The antibody covered a patch of β-strands and adjoining loops on a quercetin dioxygenase-like cupin family protein from Roseateles. Its heavy chain (HC) gathered around a short turn, while its light chain (LC) lay against a largely hydrophobic stretch of the neighbouring strands.

Target sequence: MALTHAKHGQLIDLAPLADGSTDSPSTSLIKTEQLQLIHMVLHAGQRMPQHKVAGELVLQCLAGRVRLQMPGTEQPLAAGQLTVLRAGEPHAVLAEQDSCVLLTLLLPAH

Starting Fv: VH: QVQLVQSGAEVKKPGSSVKVSCKASGGTFDDLIISWVRQAPGQGLEYLGYISVILSAPRYNQKFKGRVTITADKSTSTAYMELSSLRSEDTAVYYCARDNSGKDSHVSLAYWGQGTMVTVSS VL: DVVMTQSPLSLPVTLGQPASISCRSSQSLLDPFDNNILYWFQQRPGQSPRRLIYKASNRASGVPDRFSGSGSGTDFTLKISRVEAEDVGVYYCMQSLHFPPTFGQGTKLEIK

Computed backbone of the complex, before any changes:
Amino acid sequence: MALTHAKHGQLIDLAPLADGSTDSPSTSLIKTEQLQLIHMVLHAGQRMPQHKVAGELVLQCLAGRVRLQMPGTEQPLAAGQLTVLRAGEPHAVLAEQDSCVLLTLLLPAH
Amino acid sequence: QVQLVQSGAEVKKPGSSVKVSCKASGGTFDDLIISWVRQAPGQGLEYLGYISVILSAPRYNQKFKGRVTITADKSTSTAYMELSSLRSEDTAVYYCARDNSGKDSHVSLAYWGQGTMVTVSS
Amino acid sequence: DVVMTQSPLSLPVTLGQPASISCRSSQSLLDPFDNNILYWFQQRPGQSPRRLIYKASNRASGVPDRFSGSGSGTDFTLKISRVEAEDVGVYYCMQSLHFPPTFGQGTKLEIK
């Protein structure tokens, strides 16, 4: 059963999502006209699904550790860290251990 | 060119183990997810598990947990699947298959080996 | 485990005519990015499986355009617009959104 999206002003509890050990599927938490929040669950050695985003992207590690790969650079993103990527910026994300990542996708206005 | 070349057919007795090799060429071995799938004679396909080569991190179908071991040797670009405590119902063709390097987040089985027949009989 | 159900299991087709194979899953195959994590494979007699379609509707490299995939969520279809003799074999759908990946039982396509 898929969970329904949260509504504006509805609280989303992140504490259960930051477990890092859960085998729960990745879920979309909320999608509005301007943004989408996605909780990604990645097992060690798994890569984040490739997606197309017209706006900026925030990657926030809630649990575990991922490897952020961009042209010419590679750096870890561990629990408690986040980064912002430009729209369309080439990147790859590889889980170095079981990890939970919160994605914030900015959706451009029309 | 992408190729997956598997070891030859094997005949085994019940209670023994088998280890099948899968040598990959074409592309970067370290970036691969290598899966193992089997097909009993006249039957459909059944997924055993995979290994993420870059981290040497296996993941197994719980149906086979405790009997299957999947490993990779980066120096020879070869993945291995070992199945222990063999029974007659393990008689099947065993395939290795791989993703598209660095592009798949889910098992996609983009390219397949030729298969290895394993026969378990008394 | 997610159950994948194919219909029909046997599909005799006249050369040059269309063919259609249904695949249904016991759970939704949509990921959070609205991708359907559903694949189609062809296994010709005596050969290894070959991927035809990835993510429900995308043809793999080298697959003729007479093959097309469609559907979303739990209900998916593989179509062959004009069956050729080389299309004889068994066709499988597979999901990999939910681990372990699971396959349909297969559809045997034959020329009548």

Numbering is sequential along each chain, and residues without an HC or LC label belong to the target. At the start, CDR-H2 touched His43, Ala44, Gly45, Leu94 and Glu96, and CDR-H3 reached Gln46 and Pro49. In CDR-L1, LC Pro32 rested on Ser26 through Ser28 and on Ile38, while LC Phe33 met Ile38, Met40 and Leu103.

However plausible, the structures and binding effects described here were computed, not measured. Each candidate was compared with the parent sequence, the best design up to that point.

## Candidate 1: HC I33S

With HC I33S, binding was expected to stay about the same, and the parent sequence was kept. HC Ile33, in CDR-H1, had only grazed Gly45, and the serine made no lasting contact. HC Ala57 also came off Ala44, which suggests that neither contact mattered much.

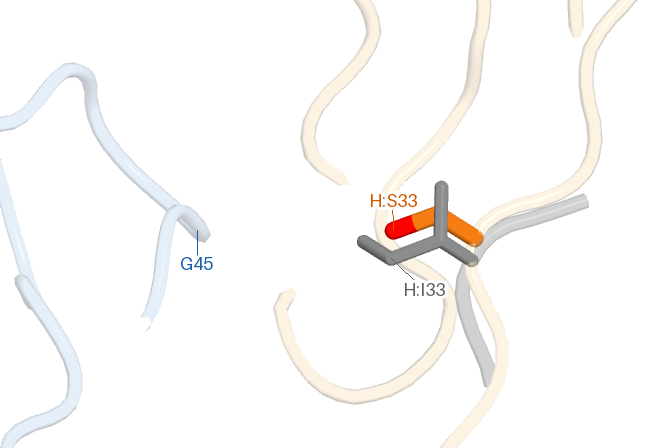
HC I33S beside Gly45, with the old side chain gray, the new one orange and the target blue. Each close-up shows one of several predicted models, with close polar atoms joined by dashes; the discussion ignores those that don't recur across predictions.

## Candidate 2: HC K103N, LC F33Y

Pairing HC K103N with LC F33Y gave what was expected to be a far weaker binder, and both edits were dropped. HC Lys103 in CDR-H3 had no stable partner, whereas LC Phe33 sat among Ile38, Met40 and Leu103. A hydroxyl could be costly in such nonpolar surroundings, but the candidate could not be placed reliably, and neither edit was tested alone.

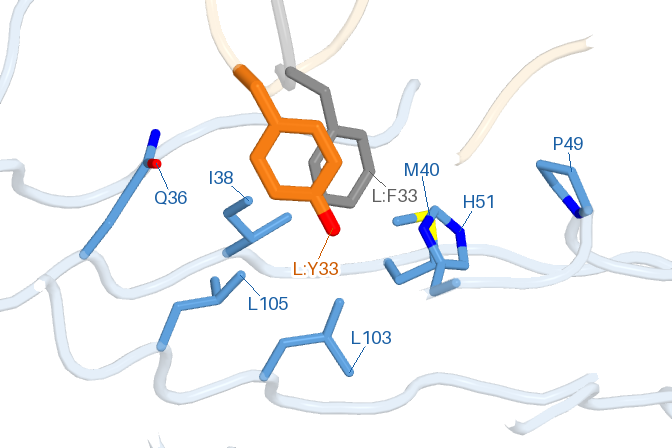
LC F33Y with Ile38, Met40, Leu103 and nearby target residues.

## Candidate 3: HC R59K

The single edit HC R59K was expected to make a much weaker binder and was rejected. HC Arg59 in CDR-H2 had lain against His43, and with lysine no dependable binding mode emerged. Positive charge alone evidently did not suffice. Arginine's longer reach and flat guanidinium group may suit the histidine ring better.

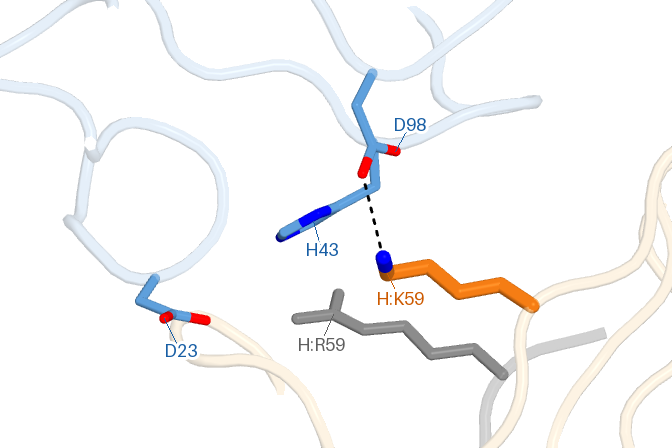
HC R59K with Asp23, His43 and Asp98.

## Candidate 4: LC D31R/P32Q

LC D31R/P32Q left expected binding essentially unchanged and was not adopted. LC Pro32 had contacted Ser26, Thr27, Ser28 and Ile38, with a backbone hydrogen bond to Gln36, while the glutamine merely brushed Pro16. LC Arg31 formed a salt bridge with Asp19, where the aspartate had had no regular partner. The antibody sat differently on the target, so this said little about glutamine in the original arrangement.

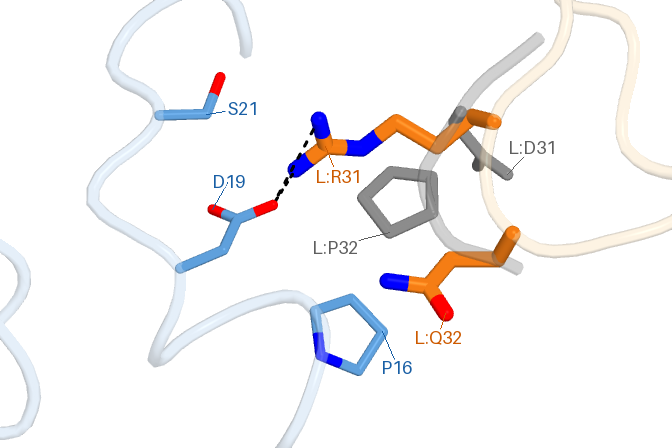
LC D31R/P32Q near Pro16, Asp19 and Ser21, with the old binder laid onto the new pose.

## Candidate 5: HC R59T, LC F33L

The candidate carrying HC R59T and LC F33L was expected to be a far weaker binder and was discarded. Smaller side chains replaced both the arginine on His43 and the ring on Ile38, Met40 and Leu103. Lost packing at either site could be responsible, but there was no trustworthy model of the complex to show it.

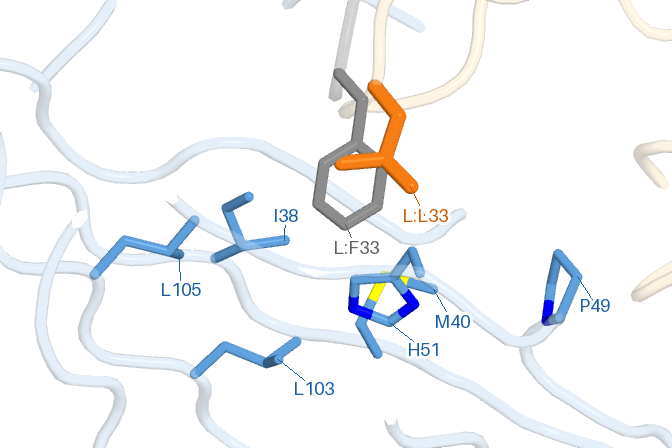
LC F33L with target residues including Ile38, Met40 and Leu103.

## Candidate 6: HC L55Y

HC L55Y was expected to yield a stronger binder and entered the parent sequence. The leucine in CDR-H2 had touched Gly45 and Glu96, and tyrosine kept both while adding Leu94. Its broad ring plausibly spanned these two target segments more fully. Across the interface, LC Leu97 settled onto Pro25, which may also have helped.

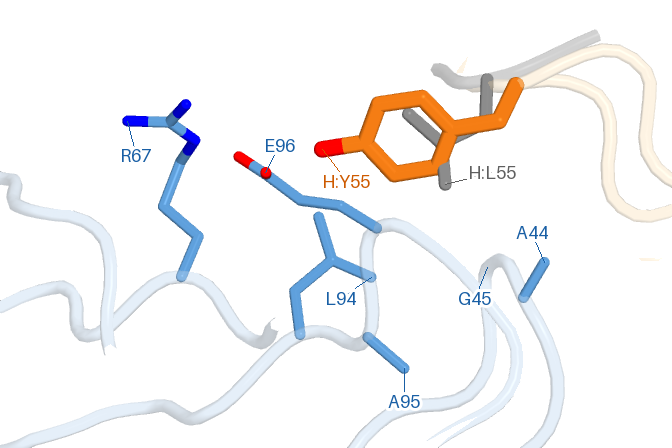
HC L55Y with Gly45, Leu94, Glu96 and their neighbours.

## Candidate 7: HC R59Y

After HC R59Y, a much weaker binder was expected, so arginine stayed. In the new parent sequence, HC Arg59 both leaned on His43 and hydrogen-bonded to it, and it formed a salt bridge with Asp23. Tyrosine kept only the packing, and LC Leu97 left Pro25. A flat side chain apparently could not stand in for arginine's polar interactions.

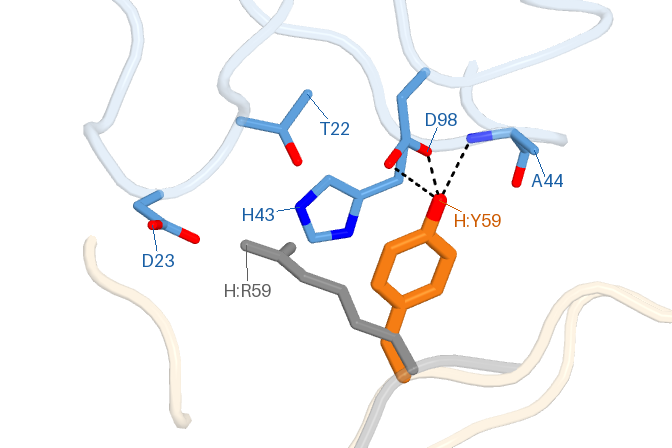
HC R59Y with Asp23, His43 and surrounding target residues.

## Candidate 8: HC Y55I/S105P

HC Y55I/S105P was expected to bind about as well as the parent sequence, which was retained. HC Ile55 touched Ala44 in place of Leu94, keeping Gly45 and Glu96. In CDR-H3, HC Pro105 stayed on Pro49 but lacked the serine's backbone hydrogen bond to Gln46, consistent with proline having no amide hydrogen. HC Arg59 also lost its Asp23 salt bridge. The contacts did not explain why these losses were tolerated.

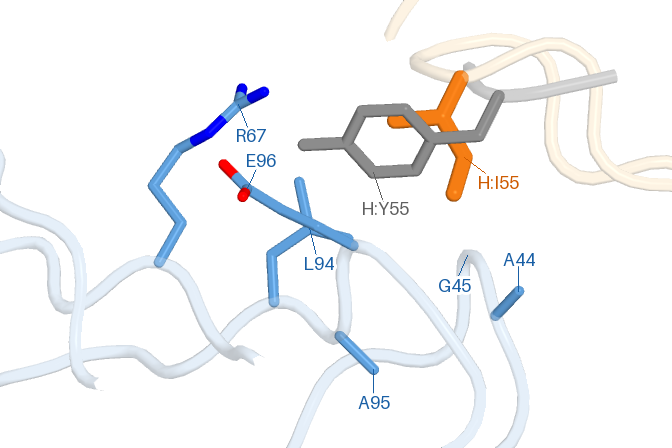
HC Y55I with target residues including Ala44, Gly45, Leu94 and Glu96.

## Candidate 9: HC Y50T

For HC Y50T, no real change in binding was expected, and the edit was set aside. HC Tyr50 in CDR-H2 had just skimmed His43, and threonine held no contact. HC Arg59 gained a hydrogen bond to the Thr22 backbone, while HC Asp31 lost a salt bridge with Arg47 and LC Phe33 left Met40. These shifts may have cancelled out.

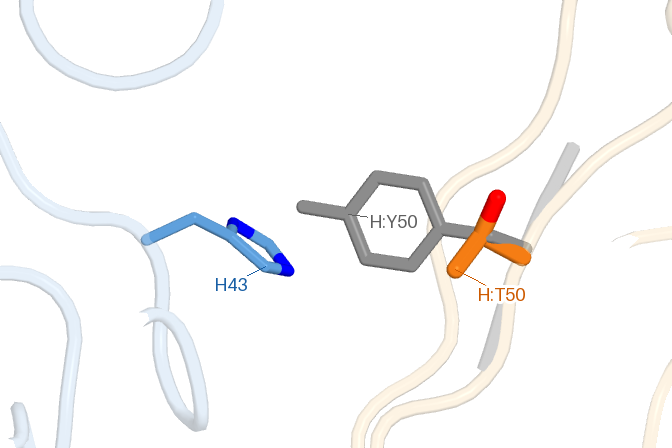
HC Y50T beside His43.

## Candidate 10: HC S105M

With HC S105M, the antibody was expected to be a stronger binder, and this became the parent sequence. Methionine preserved the backbone hydrogen bond to Gln46 and lay against Met40, whereas serine had touched Pro49. LC Phe33 gave up its own Met40 contact. A long, flexible, nonpolar side chain probably let CDR-H3 share in the hydrophobic surface of the strands.

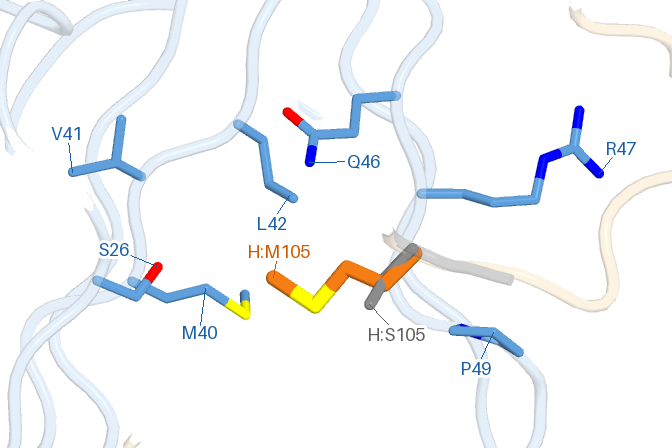
HC S105M with Met40, Gln46, Pro49 and adjacent target residues.

## Candidate 11: HC S52A, LC H98Y

Together, HC S52A and LC H98Y were expected to produce a stronger binder, and both were carried forward. In CDR-H2, HC Ala52 still touched Gly45 but could not make the serine's hydrogen bond to its backbone. In CDR-L3, LC Tyr98 rested on Pro25, which histidine had scarcely reached, and aromatic rings often pair well with proline. HC Met105 also gained Leu42 and Met48. Better nonpolar packing is a reasonable reading, though neither edit can be credited separately.

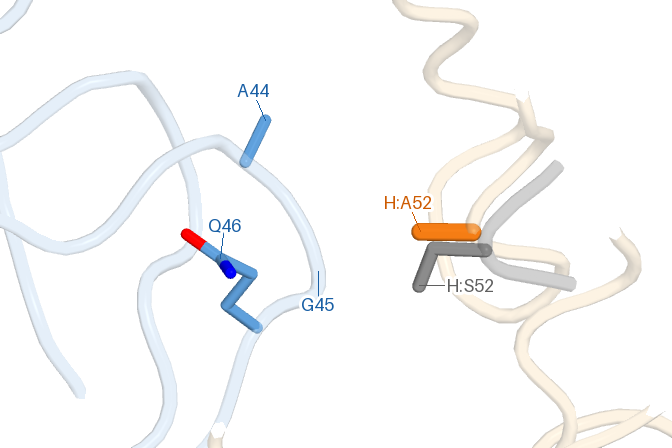
HC S52A with Ala44, Gly45 and Gln46.

## Candidate 12: HC R59E/S101K

HC R59E/S101K was expected to be a far weaker binder and went no further. HC Arg59 had engaged Asp23 and His43, while HC Ser101 in CDR-H3 had only fringed Gly45, Arg47 and Pro49. Glutamate might repel Asp23, and lysine might repel Arg47, but without a credible placement of the candidate both ideas remained conjecture.

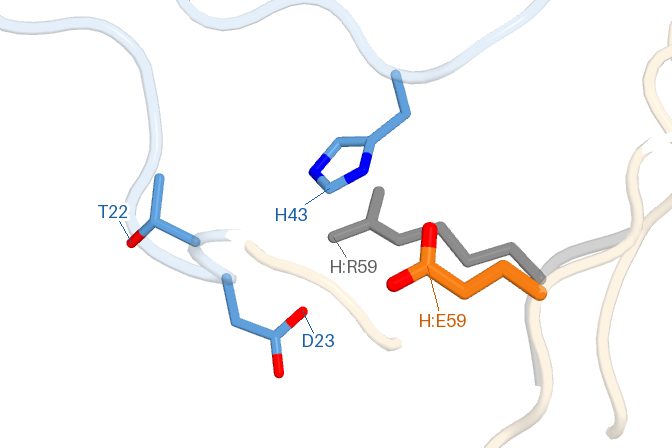
HC R59E near Thr22, Asp23 and His43, with the variant laid onto the earlier design's pose.

## Candidate 13: LC P32T/L97V

From LC P32T/L97V a weaker binder was expected, and the parent sequence stood. LC Thr32 kept the proline's contacts with Ser26, Thr27 and Ile38 but missed Ser28. In CDR-L3, the shorter LC Val97 hardly reached Pro25, where leucine had rested. HC Arg59 lost its Asp23 salt bridge as well. Either edit, or both, may have loosened the fit.

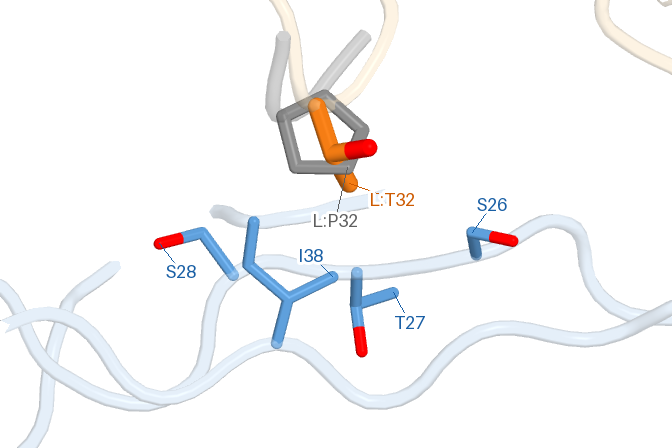
LC P32T with Ser26, Thr27, Ser28 and Ile38.

## Candidate 14: HC M105V

HC M105V was expected to be neither a stronger nor a weaker binder, so methionine remained. By now HC Met105 lay against Leu42, Arg47 and Met48. Valine kept the latter two and the backbone hydrogen bond to Gln46. In this setting a compact nonpolar side chain seemed sufficient, and the reach to Leu42 dispensable.

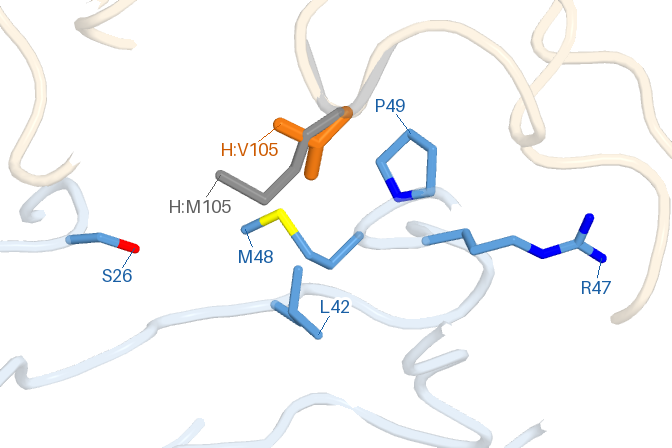
HC M105V with target residues including Leu42, Arg47 and Met48.

## Candidate 15: HC Y55F/K103P

The HC Y55F/K103P candidate was expected to be a weaker binder and was dropped. HC Phe55 kept Gly45, Leu94 and Glu96 but exchanged the tyrosine's Ala95 contact for Arg67, and HC Ile54 came off Leu94. HC Pro103, like the lysine, only brushed Pro49. The missing hydroxyl could matter, but so could a proline constraining CDR-H3.

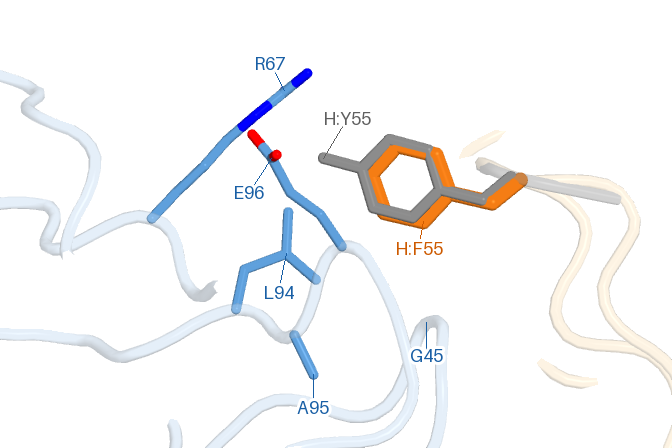
HC Y55F with Gly45, Arg67, Leu94, Ala95 and Glu96.

## Candidate 16: LC P32N

On its own, LC P32N was expected to give a much weaker binder, and proline was kept. Asparagine still touched Thr27 and Ile38 and hydrogen-bonded to the Ser28 backbone, but the packing against Ser26 and Ser28 was gone. Next door, LC Phe33 lost Met48 and Leu103. Proline's rigid ring probably both fitted the surface and held its aromatic neighbour in place.

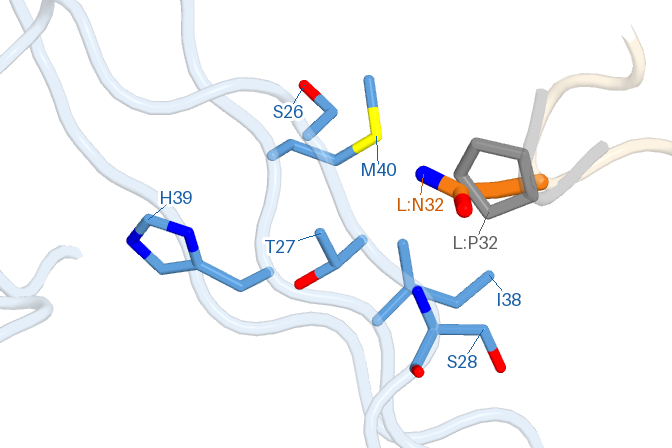
LC P32N with Ser26, Thr27, Ser28, Ile38 and nearby target residues.

## Candidate 17: HC Y55R/K103T

With HC Y55R/K103T, expected binding was on a par with the parent sequence, and neither edit was adopted. HC Arg55 kept Gly45 and Glu96, traded Leu94 and Ala95 for Ala44, and hydrogen-bonded to the Glu96 backbone. That bond may have offset the lost packing and the nearby positive charge of Arg65. HC Thr103 grazed Pro49 much as lysine had.

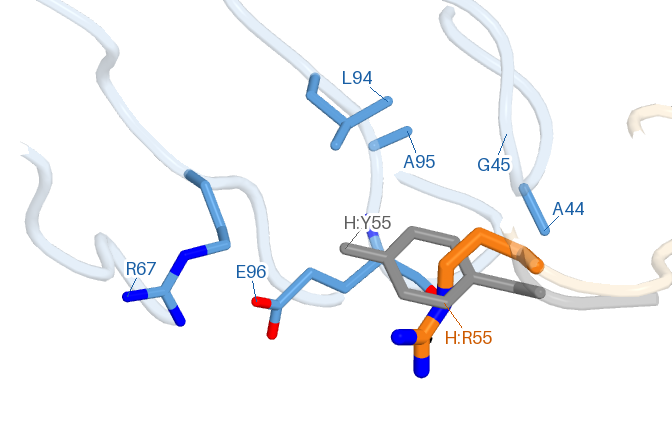
HC Y55R with Ala44, Gly45, Glu96 and their neighbours.

## The final design and what the target favors

The best design was candidate 11, carrying HC S52A/L55Y/S105M and LC H98Y. It was expected to be a far stronger binder than the start, and its interface was modelled with confidence.

Final Fv: VH: QVQLVQSGAEVKKPGSSVKVSCKASGGTFDDLIISWVRQAPGQGLEYLGYIAVIYSAPRYNQKFKGRVTITADKSTSTAYMELSSLRSEDTAVYYCARDNSGKDMHVSLAYWGQGTMVTVSS VL: DVVMTQSPLSLPVTLGQPASISCRSSQSLLDPFDNNILYWFQQRPGQSPRRLIYKASNRASGVPDRFSGSGSGTDFTLKISRVEAEDVGVYYCMQSLYFPPTFGQGTKLEIK

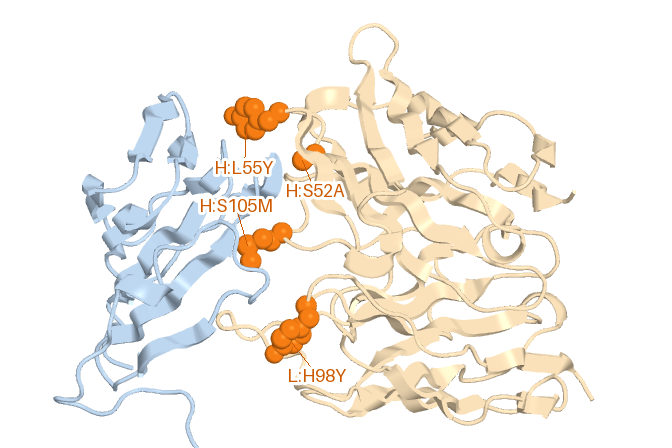
The final complex, with the target pale blue, the binder pale orange and side chains that differ from the start as orange spheres.

The predictions most clearly favored arginine at HC 59, facing His43 and Asp23. Every candidate that replaced it, even with lysine, was expected to be a far weaker binder. They also favored LC Pro32 on Ser26 through Ser28, beside LC Phe33 on Ile38, Met48 and Leu103, although the phenylalanine was never edited alone.

Around these positions, the models preferred nonpolar packing: methionine or valine at HC 105, and tyrosine over leucine at HC 55, where isoleucine and arginine were also tolerated in paired edits. Alanine at HC 52 against Gly45, and LC Leu97 and LC Tyr98 against Pro25, fitted the same pattern, with support from paired edits only. The predictions argued against replacing HC Arg59, altering the LC Phe33 ring, or trading the close fit of LC Pro32 for a small polar side chain, even one that added a hydrogen bond.